Mutations in a nanobody designed against Terriglobus RraB

The target was the ribonuclease E inhibitor RraB from Terriglobus, possibly a single domain of it. The site consisted mainly of strands and neighbouring loops, with hydrophobic side chains lying among charged ones.

Target sequence: MPTPTNIQSEIIRHRESNNERLKQMVDDQVNMETTRPVFLRFSAHNYDDAVGLSRMLFAKGMRLIQPEPQQDGHHWTVEVATKHNLRELTQEDFTCDLVTLASGVHATYDCWDFLSNDVAEETQEHNKVPEAQ

Starting nanobody sequence: QVQLQESGGGLVQAGGSLRLSCAASERISSFLLMGWFRQAPGREREFLAQIIIVDGDAYYAESVKDRTTISRDNAKNTVYLEMNNLNADDTGIYFCAARKRIKWGKRREFDYWGQGTQVTVSS

This is the structural model for those sequences.
């Protein structure tokens, strides 16, 4: 049985994004096998759906980065932190679970990111931060 | 605008410990990350530690992780840095930094910085 078109298109979008991110992580020699902090972003069309989504994500053990959904133009965003193995996070079944969860409350699973070699990036970027004397 | 104020610096003897505090002008529960950096004269600013505010998970630079602790106290709106077994190489200005939101698809950088507090380690 085919999945609904909206869910299918979201899974394909994430597959393409994950494939690109996977290439980057390999190039950067990121350890894909360790559990580490990851961040997920979701969007809803109205506040009540965003609250419902927040409760479902919290019940799954994820932590709300902001205590309440944030308005971003005409939609509401929910950002969460969790810990996950990056190998598993980039698998299609993980993507499908989150897309399906979001769809169930009329929301979308937008994207993810992870806390990795921030030391190198933060060190590199501090040359742009005003020098304290 | 978010303001960060470090305190607890000063003169410390080698082998001693320091405990720095960073007070924020907003509730720290609204931040994604807070962290500590340091800079010695003529050197690049060096990352020391960061903490994910929502769950308290801490991450440390390899060079200091065996003697350093970052912690938070949401009720006091404050983040702390403790570092033990100090030596002369620990001398420098210590900065608190914060990031309020995830910068999706962009390089990760801290958005707000304190003025810094001087730590001087004497022999």
């Amino acid at each position: 049985m085919p999945t609904p078109t909206n869910i299918q298109s979201e899974i394909i979008r994430h597959r393409e994004s994950n494939n690109e991110r996977l290439k980057q992580m390999v190039d950067d020699q990121v350890n894909m096998e360790t559990t580490r902090p990851v961040f997920l972003r979701f969007s809803a069309h109205n506040y009540d759906d965003a609250v419902g989504l927040s409760r479902m994500l919290f019940a799954k053990g994820m932590r709300l980065i902001q205590p309440e959904p944030q308005q971003d133009g005409h939609h509401w965003t929910v950002e969460v932190a969790t810990k996950h193995n990056l190998r598993e996070l980039t698998q299609e079944d993980f993507t499908c679970d989150l897309v399906t969860l979001a769809s169930g409350v009329h929301a979308t699973y937008d994207c993810w990111d992870f806390l990795s070699n921030d030391v190198a990036e933060e060190t590199q970027e501090h040359n742009k931060v005003p020098e304290a004397q | 605008q978010v303001q960060l104020q470090e305190s607890g610096g000063g003169l410390v003897q080698a082998g001693g410990s320091l405990r720095l505090s960073c007070a924020a002008s907003e509730r720290i529960s609204s931040f994604l990350l807070m962290g500590w950096f340091r800079q010695a004269p003529g050197r690049e600013r060096e990352f020391l530690a960061q903490i994910i505010i929502v769950d308290g998970d801490a991450y440390y630079a390899e060079s200091v992780k065996d003697r350093t602790t970052i912690s938070r106290d949401n009720a006091k709106n404050t983040v702390y840095l403790e570092m033990n077994n100090l030596n002369a190489d620990d001398t420098g200005i210590y900065f608190c930094a914060a990031r309020k939101r995830i910068k999706w698809g962009k390089r990760r950088e801290f958005d707000y910085w304190g003025q810094g507090t001087q730590v001087t380690v004497s022999s």

The structures and effects described came from computational prediction and may not reflect real binding. Numbering is sequential along each chain, not by an antibody scheme. Each round mutated the best binder so far, called the template. Mutated residues always belong to the binder, and the partners they touched belong to the target.

Round 1 changed Val54 to Pro in CDR2, and Arg107 to Thr and Phe110 to Asn in CDR3. Val54 had rested against target Arg63, Arg107 had hydrogen-bonded to Gln124, and Phe110 had grazed Glu122. The variant's affinity was estimated to be lower than the template's. It could not be placed on the target with confidence, so contacts offered no explanation.

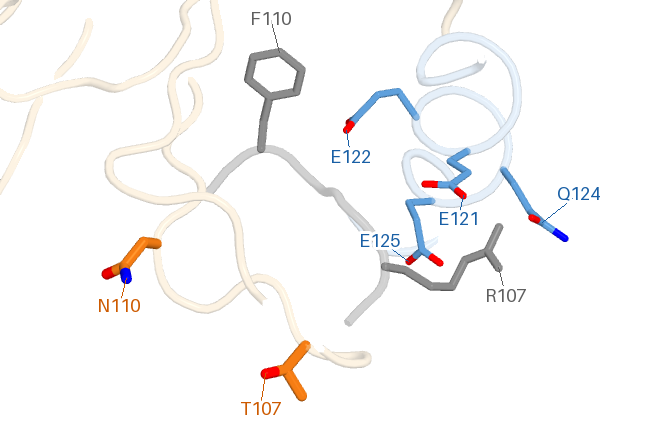
Arg107 to Thr and Phe110 to Asn, overlaid on the template pose near target Glu122 and Gln124, with old side chains gray, new ones orange and target residues blue. Here and below, any dashes link polar atoms that lie close in one sampled model; the text follows the consensus of the predictions, so the two can differ.

Round 2 combined Arg101 to Lys with Phe110 to Thr in CDR3. Arg101 had formed a salt bridge with target Glu79, while Phe110 lay just within reach of Glu122. The pair was predicted to be strongly affinity-reducing. No reliable pose emerged, and keeping a positive charge at position 101 was apparently not enough in this combination.

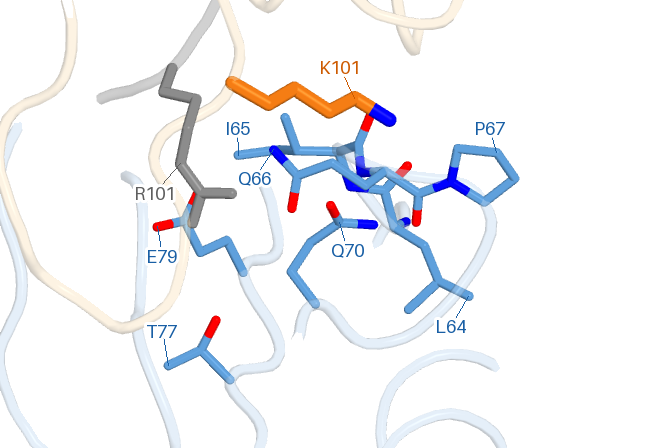
Arg101 to Lys, overlaid on the template pose near target Gln70 and Glu79.

Round 3 changed Ile102 to Val, Lys103 to Asp and Phe110 to Tyr, all in CDR3. Ile102 had contacted target Phe39, Ile65 and Glu79, while the other two had brushed Asp113 and Glu122, respectively. The computed outcome was no real change in binding, and the template was kept. In a shifted pose, Val102 met Phe39 and Asp113, Asp103 still brushed Asp113, and Tyr110 reached Leu115. New backbone hydrogen bonds from binder Trp104 and Gly105 to Asp113 may have offset the packing that binder Gln50 and Tyr59 lost on Leu115.

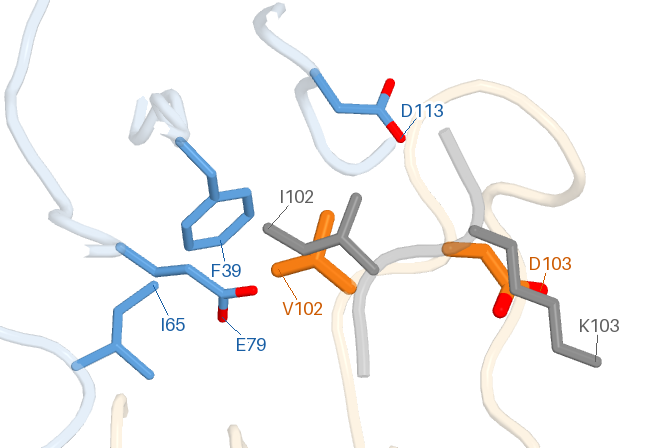
Ile102 to Val and Lys103 to Asp, with target Phe39, Ile65, Glu79 and Asp113.

Round 4 changed Val54 to Met, Arg101 to Tyr and Ile102 to Met. The old residues had supplied, in order, the contact with target Arg63, the Glu79 salt bridge and packing around Phe39. Affinity was estimated to be far lower than the template's. The binding mode was uncertain, although tyrosine cannot keep a salt bridge and methionine may have been too long for position 102.

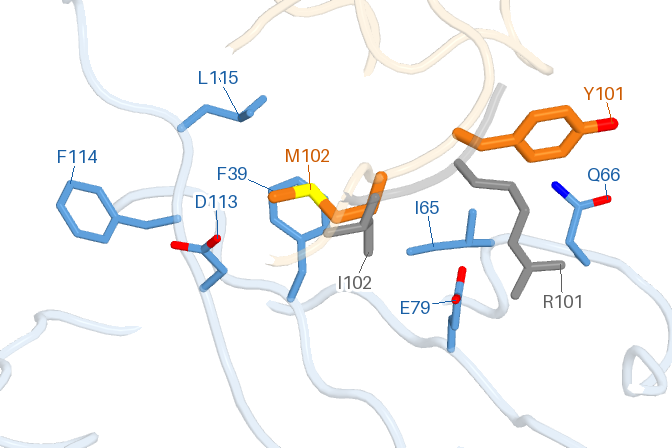
Ile102 to Met and Arg101 to Tyr, with target Phe39, Ile65 and Glu79.

Round 5 changed Ile52 to Asn, Arg101 to Lys and Arg107 to Asn. Ile52, in CDR2, had covered target Pro37, Phe39 and Leu115, and the arginines had engaged Glu79 and Gln124. The set was predicted to be affinity-reducing. The binder moved and Asn107 met Asp113, but Asn52 and Lys101 had no lasting partners. A polar amide plausibly suited the hydrophobic patch less well than isoleucine, though this mutation was not isolated.

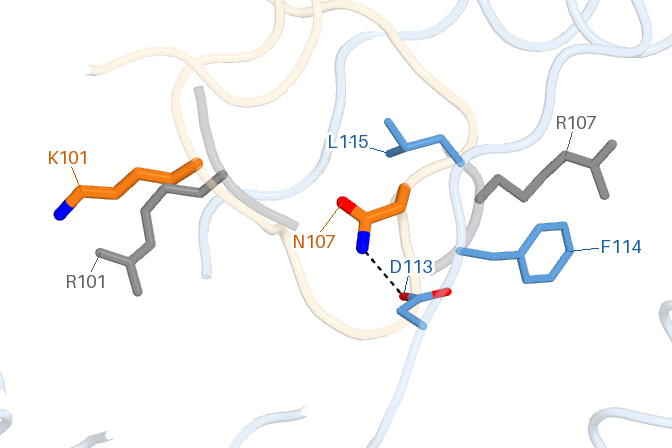
Arg107 to Asn and Arg101 to Lys near target Asp113, Phe114 and Leu115, with the template overlaid on the new pose.

Round 6 changed only Ile102 to Arg, replacing the side chain that lay against target Phe39, Ile65 and Glu79. The computed outcome was a large loss of binding. No dependable pose was found. Despite the nearby glutamate, a long, charged side chain probably fitted poorly against Phe39 and Ile65.

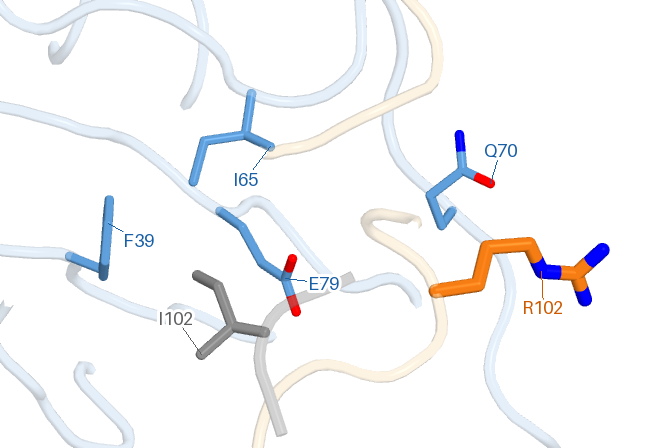
Ile102 to Arg, overlaid on the template pose near target Phe39, Ile65 and Glu79.

Round 7 paired Asp57 to Leu in CDR2 with Phe110 to Asp. Asp57 had formed a salt bridge with target Lys83, and Phe110 had skimmed Glu122. The variant's affinity was estimated to be far below the template's. Its placement was unresolved, but removing an ion pair or bringing a carboxylate near Glu122 could each have contributed.

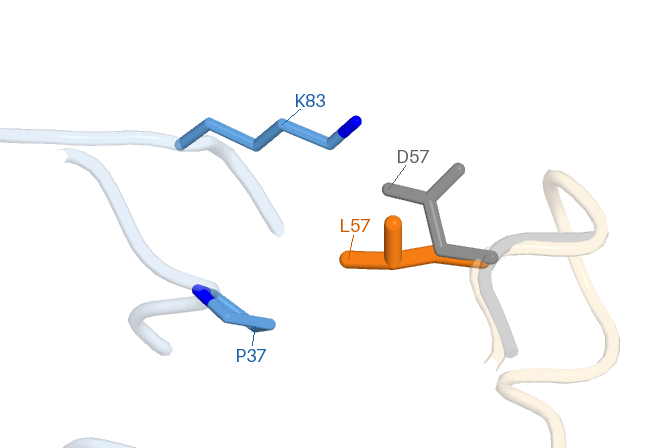
Asp57 to Leu, overlaid on the template pose near target Pro37 and Lys83.

Round 8 changed Ile102 to Pro, again at the contact with target Phe39, Ile65 and Glu79. The mutation was predicted to be affinity-enhancing and was carried forward. Pro102 kept Phe39 and Ile65 in an adjusted pose, and the binder backbone gained hydrogen bonds from Ser30 and Lys100 to target Gln66 and from Trp104 to target Asp113. The compact ring probably preserved hydrophobic packing while restricting CDR3 to a suitable shape.

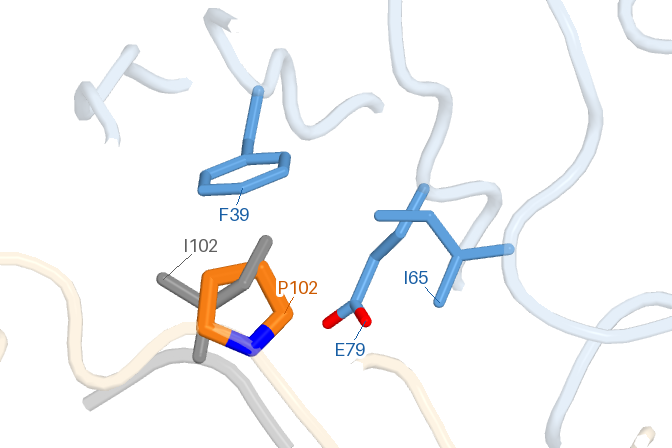
Ile102 to Pro, with target Phe39, Ile65 and Glu79.

Round 9 changed Arg101 to Val, Trp104 to Tyr and Arg108 to Asn in CDR3. In the new template, Arg101 engaged target Gln70 and Glu79, and Arg108 lay against His126. Trp104 spanned Phe39, Leu40, Arg41, Glu79, Cys111, Trp112 and Asp113. The computed outcome was a loss of binding. Tyr104 kept those partners except Leu40 and hydrogen-bonded to Glu79, but Val101 only grazed Gln66 and Asn108 had no stable partner. The Glu79 salt bridge and the backbone bonds to Gln66 disappeared, so the smaller ring was only one possible cause.

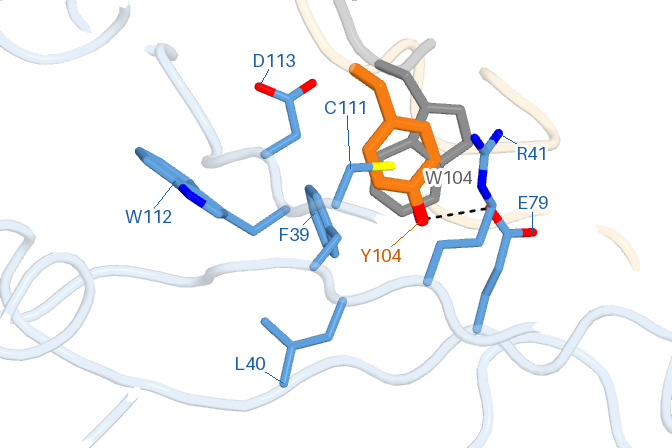
Trp104 to Tyr, with target Phe39, Leu40, Arg41, Glu79 and Trp112.

Round 10 changed Arg108 to Asn alone, removing the side chain that touched target His126. Affinity was estimated to be lower than the template's. In an altered pose, Asn108 contacted Leu115 and hydrogen-bonded to Ser116. These contacts did not explain the decline, although losing a positive charge near an acidic stretch of the target may have mattered in this template.

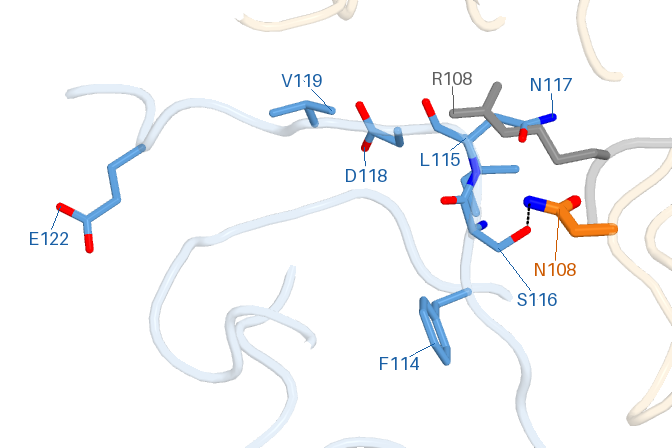
Arg108 to Asn, with target Leu115, Ser116 and Asp118.

Round 11 changed Arg99 to Trp, Lys100 to Arg and Phe110 to Tyr in CDR3. Of these, only Lys100 had held a steady contact, its backbone bond to target Gln66. The set was predicted to be affinity-enhancing, and all three mutations entered the template. Trp99 settled on Phe39 and Leu115, Tyr110 joined it on Leu115, and Arg100 had no regular partner. As the pose shifted, binder Leu33, Phe37 and Gln50 gained contacts with target Phe39, Asn117 and Pro37, respectively. Better hydrophobic coverage seemingly outweighed losing the Gln66 bonds, the packing of binder Val54 and the salt bridge of binder Arg101.

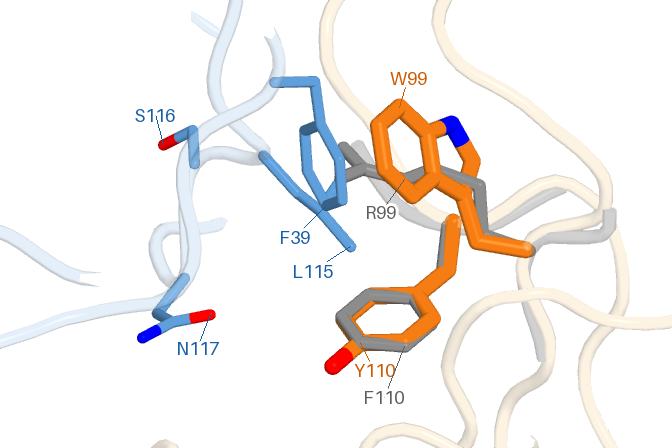
Arg99 to Trp and Phe110 to Tyr near target Phe39 and Leu115, with the earlier binder overlaid on the new pose.

Round 12 changed Trp99 to Arg and Tyr110 to Phe. Both old residues had covered target Leu115, and Trp99 also covered Phe39. The computed outcome was weaker binding. Neither replacement held a contact, and the recent gains by binder Leu33, Phe37 and Gln50 vanished. Because Arg100 remained, the previous improvement probably depended on Trp99, Tyr110 or both.

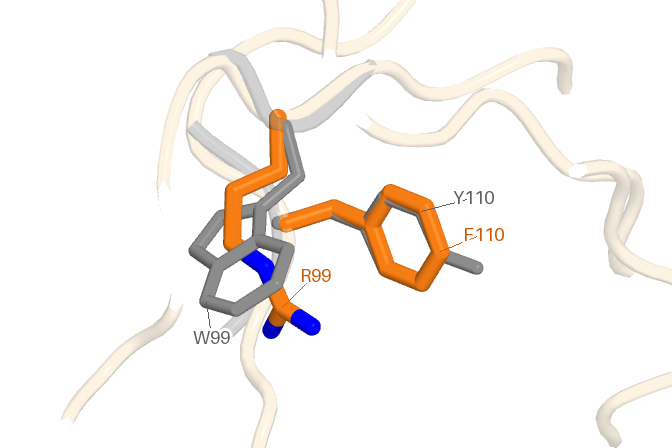
Trp99 to Arg and Tyr110 to Phe, with the template overlaid on the new pose.

Round 13 changed Gly105 to Asp in CDR3, where glycine had lightly touched target Asp113. The variant's affinity was estimated to be below the template's. Asp105 found no steady partner, and the backbone hydrogen bond between binder Arg108 and target Ser116 was lost. Repulsion from Asp113 may have disturbed the loop.

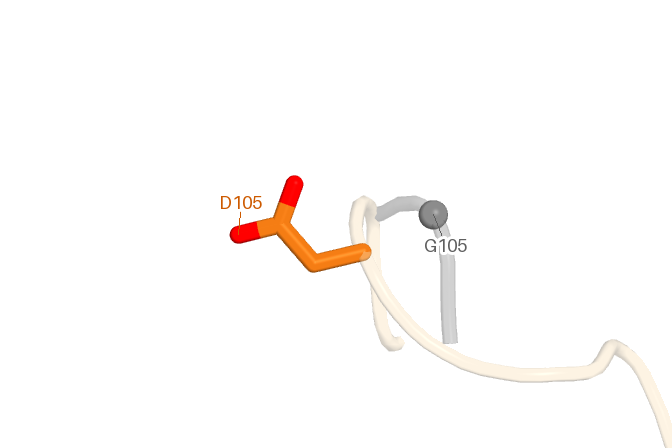
Gly105 to Asp, with no target residue near enough to be drawn.

Round 14 changed Tyr110 to Ile at the contact with target Leu115. The mutation was predicted to be affinity-reducing. Ile110 still reached Leu115, but binder Arg108 again lost its backbone bond to Ser116. Hydrophobic contact alone thus seemed insufficient, and the longer, flat tyrosine may have supported the neighbouring loop better.

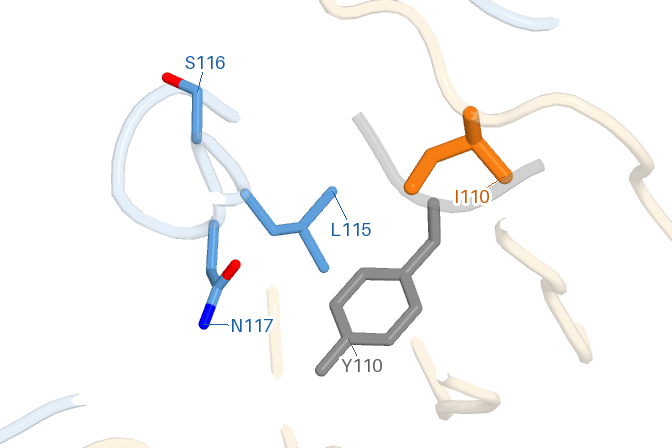
Tyr110 to Ile, with target Leu115, Ser116 and Asn117.

Round 15 combined Gln50 to Asn in CDR2 with Trp104 to Asn. Gln50 had touched target Pro37 and hydrogen-bonded to Asn117, while Trp104 had lain across the strands, bonding to Glu79 and Asp113. The computed outcome was a large loss of binding. No trustworthy pose resulted. A small amide probably could not replace the broad indole surface, although shortening Gln50 may also have contributed.

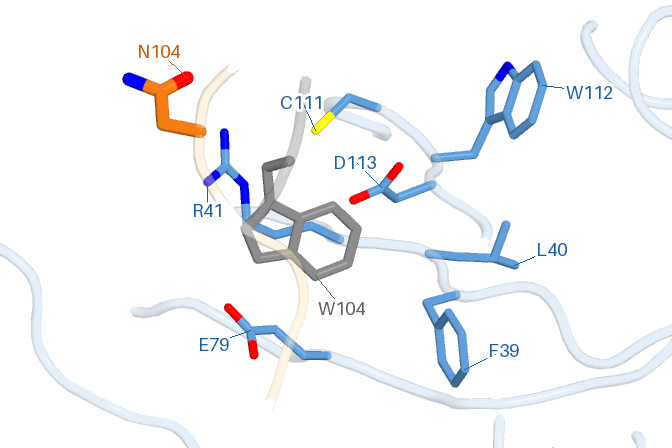
Trp104 to Asn, overlaid on the template pose near target Phe39, Arg41, Glu79 and Trp112.

Round 16 changed Asp55 to Glu, Gly105 to Trp and Arg107 to Lys. Asp55, in CDR2, had formed a salt bridge with target Arg63, Gly105 had grazed Asp113, and Arg107 had no fixed partner. Affinity was estimated to be close to that of the template, which was retained. Glu55 kept the bridge, Lys107 stayed free, and Trp105 spread over Arg21, Gln24, Met25 and Trp112 through Phe114. The pose moved, costing binder Trp104 its Glu79 hydrogen bond and binder Gln50 its Pro37 contact, which may have cancelled the gains.

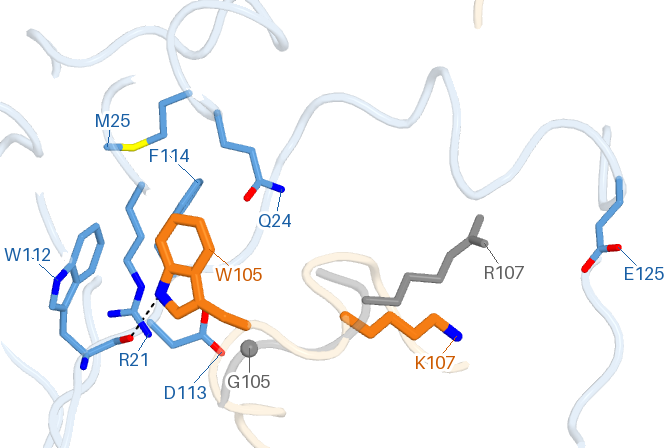
Gly105 to Trp and Arg107 to Lys, with target Arg21, Met25, Trp112 and Asp113.

Round 17 paired Val54 to Ile with Arg108 to Asn. Val54 had no persistent contact in this template. Arg108 had formed a salt bridge with target Asp113, touched Phe114 and bonded to Ser116 through the backbone, but it also sat near Arg21. The pair was predicted to be affinity-enhancing and was kept. In a shifted pose, Ile54 brushed Arg63, Leu64 and Ile65, while Asn108 lay against Leu115 and hydrogen-bonded to Asp113 and the Phe114 backbone. The neutral amide may have relieved repulsion from Arg21. The contrast with round 10 suggested that the altered template, Ile54 or both made the difference.

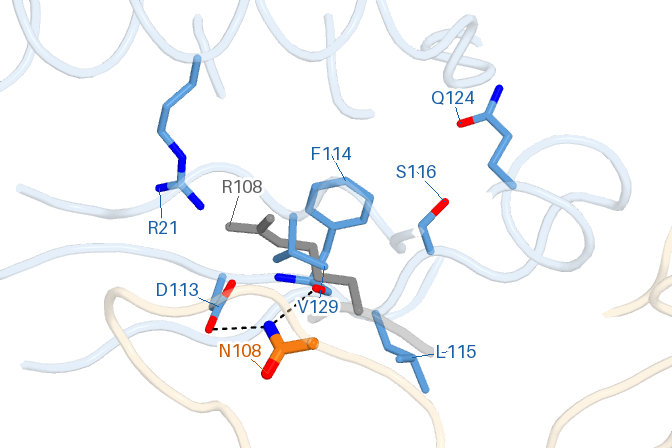
Arg108 to Asn, with target Arg21, Asp113, Phe114 and Leu115.

This variant was the best overall, with a confidently modelled interface and far better predicted binding than the starting nanobody. It carried Val54 to Ile, Arg99 to Trp, Lys100 to Arg, Ile102 to Pro, Arg108 to Asn and Phe110 to Tyr.

Final sequence: QVQLQESGGGLVQAGGSLRLSCAASERISSFLLMGWFRQAPGREREFLAQIIIIDGDAYYAESVKDRTTISRDNAKNTVYLEMNNLNADDTGIYFCAAWRRPKWGKRNEYDYWGQGTQVTVSS

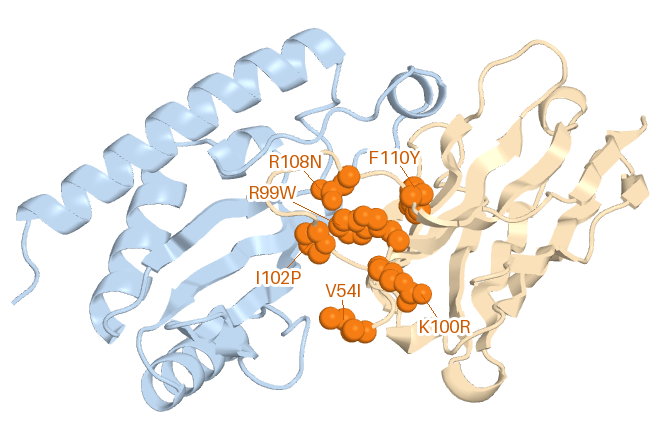
The final complex, with the target pale blue, the binder pale orange and side chains that differ from the start as orange spheres.

Overall, the predictions favored a binder that covered target Phe39 and Leu115 with aromatic side chains, Trp99 and Tyr110, and set a compact Pro102 against Phe39 and Ile65. Binder Trp104 supplied the broadest contact, across the strands, and hydrogen-bonded to Glu79 and Asp113. Binder Leu32, Leu33, Ile52 and Tyr59 extended the packing around target Pro37 and Phe39. At the polar edges, binder Asp57 paired with target Lys83, Gln50 with Asn117 and Asn108 with Asp113, although Asn108 was favored only in the later template alongside Ile54. The predictions disfavored Arg at binder position 102, Asp at 105 and Ile at 110. Less certainly, because these came with other mutations, they disfavored small polar residues at 52, 104 or 110 and the replacement of Asp57 or Arg101.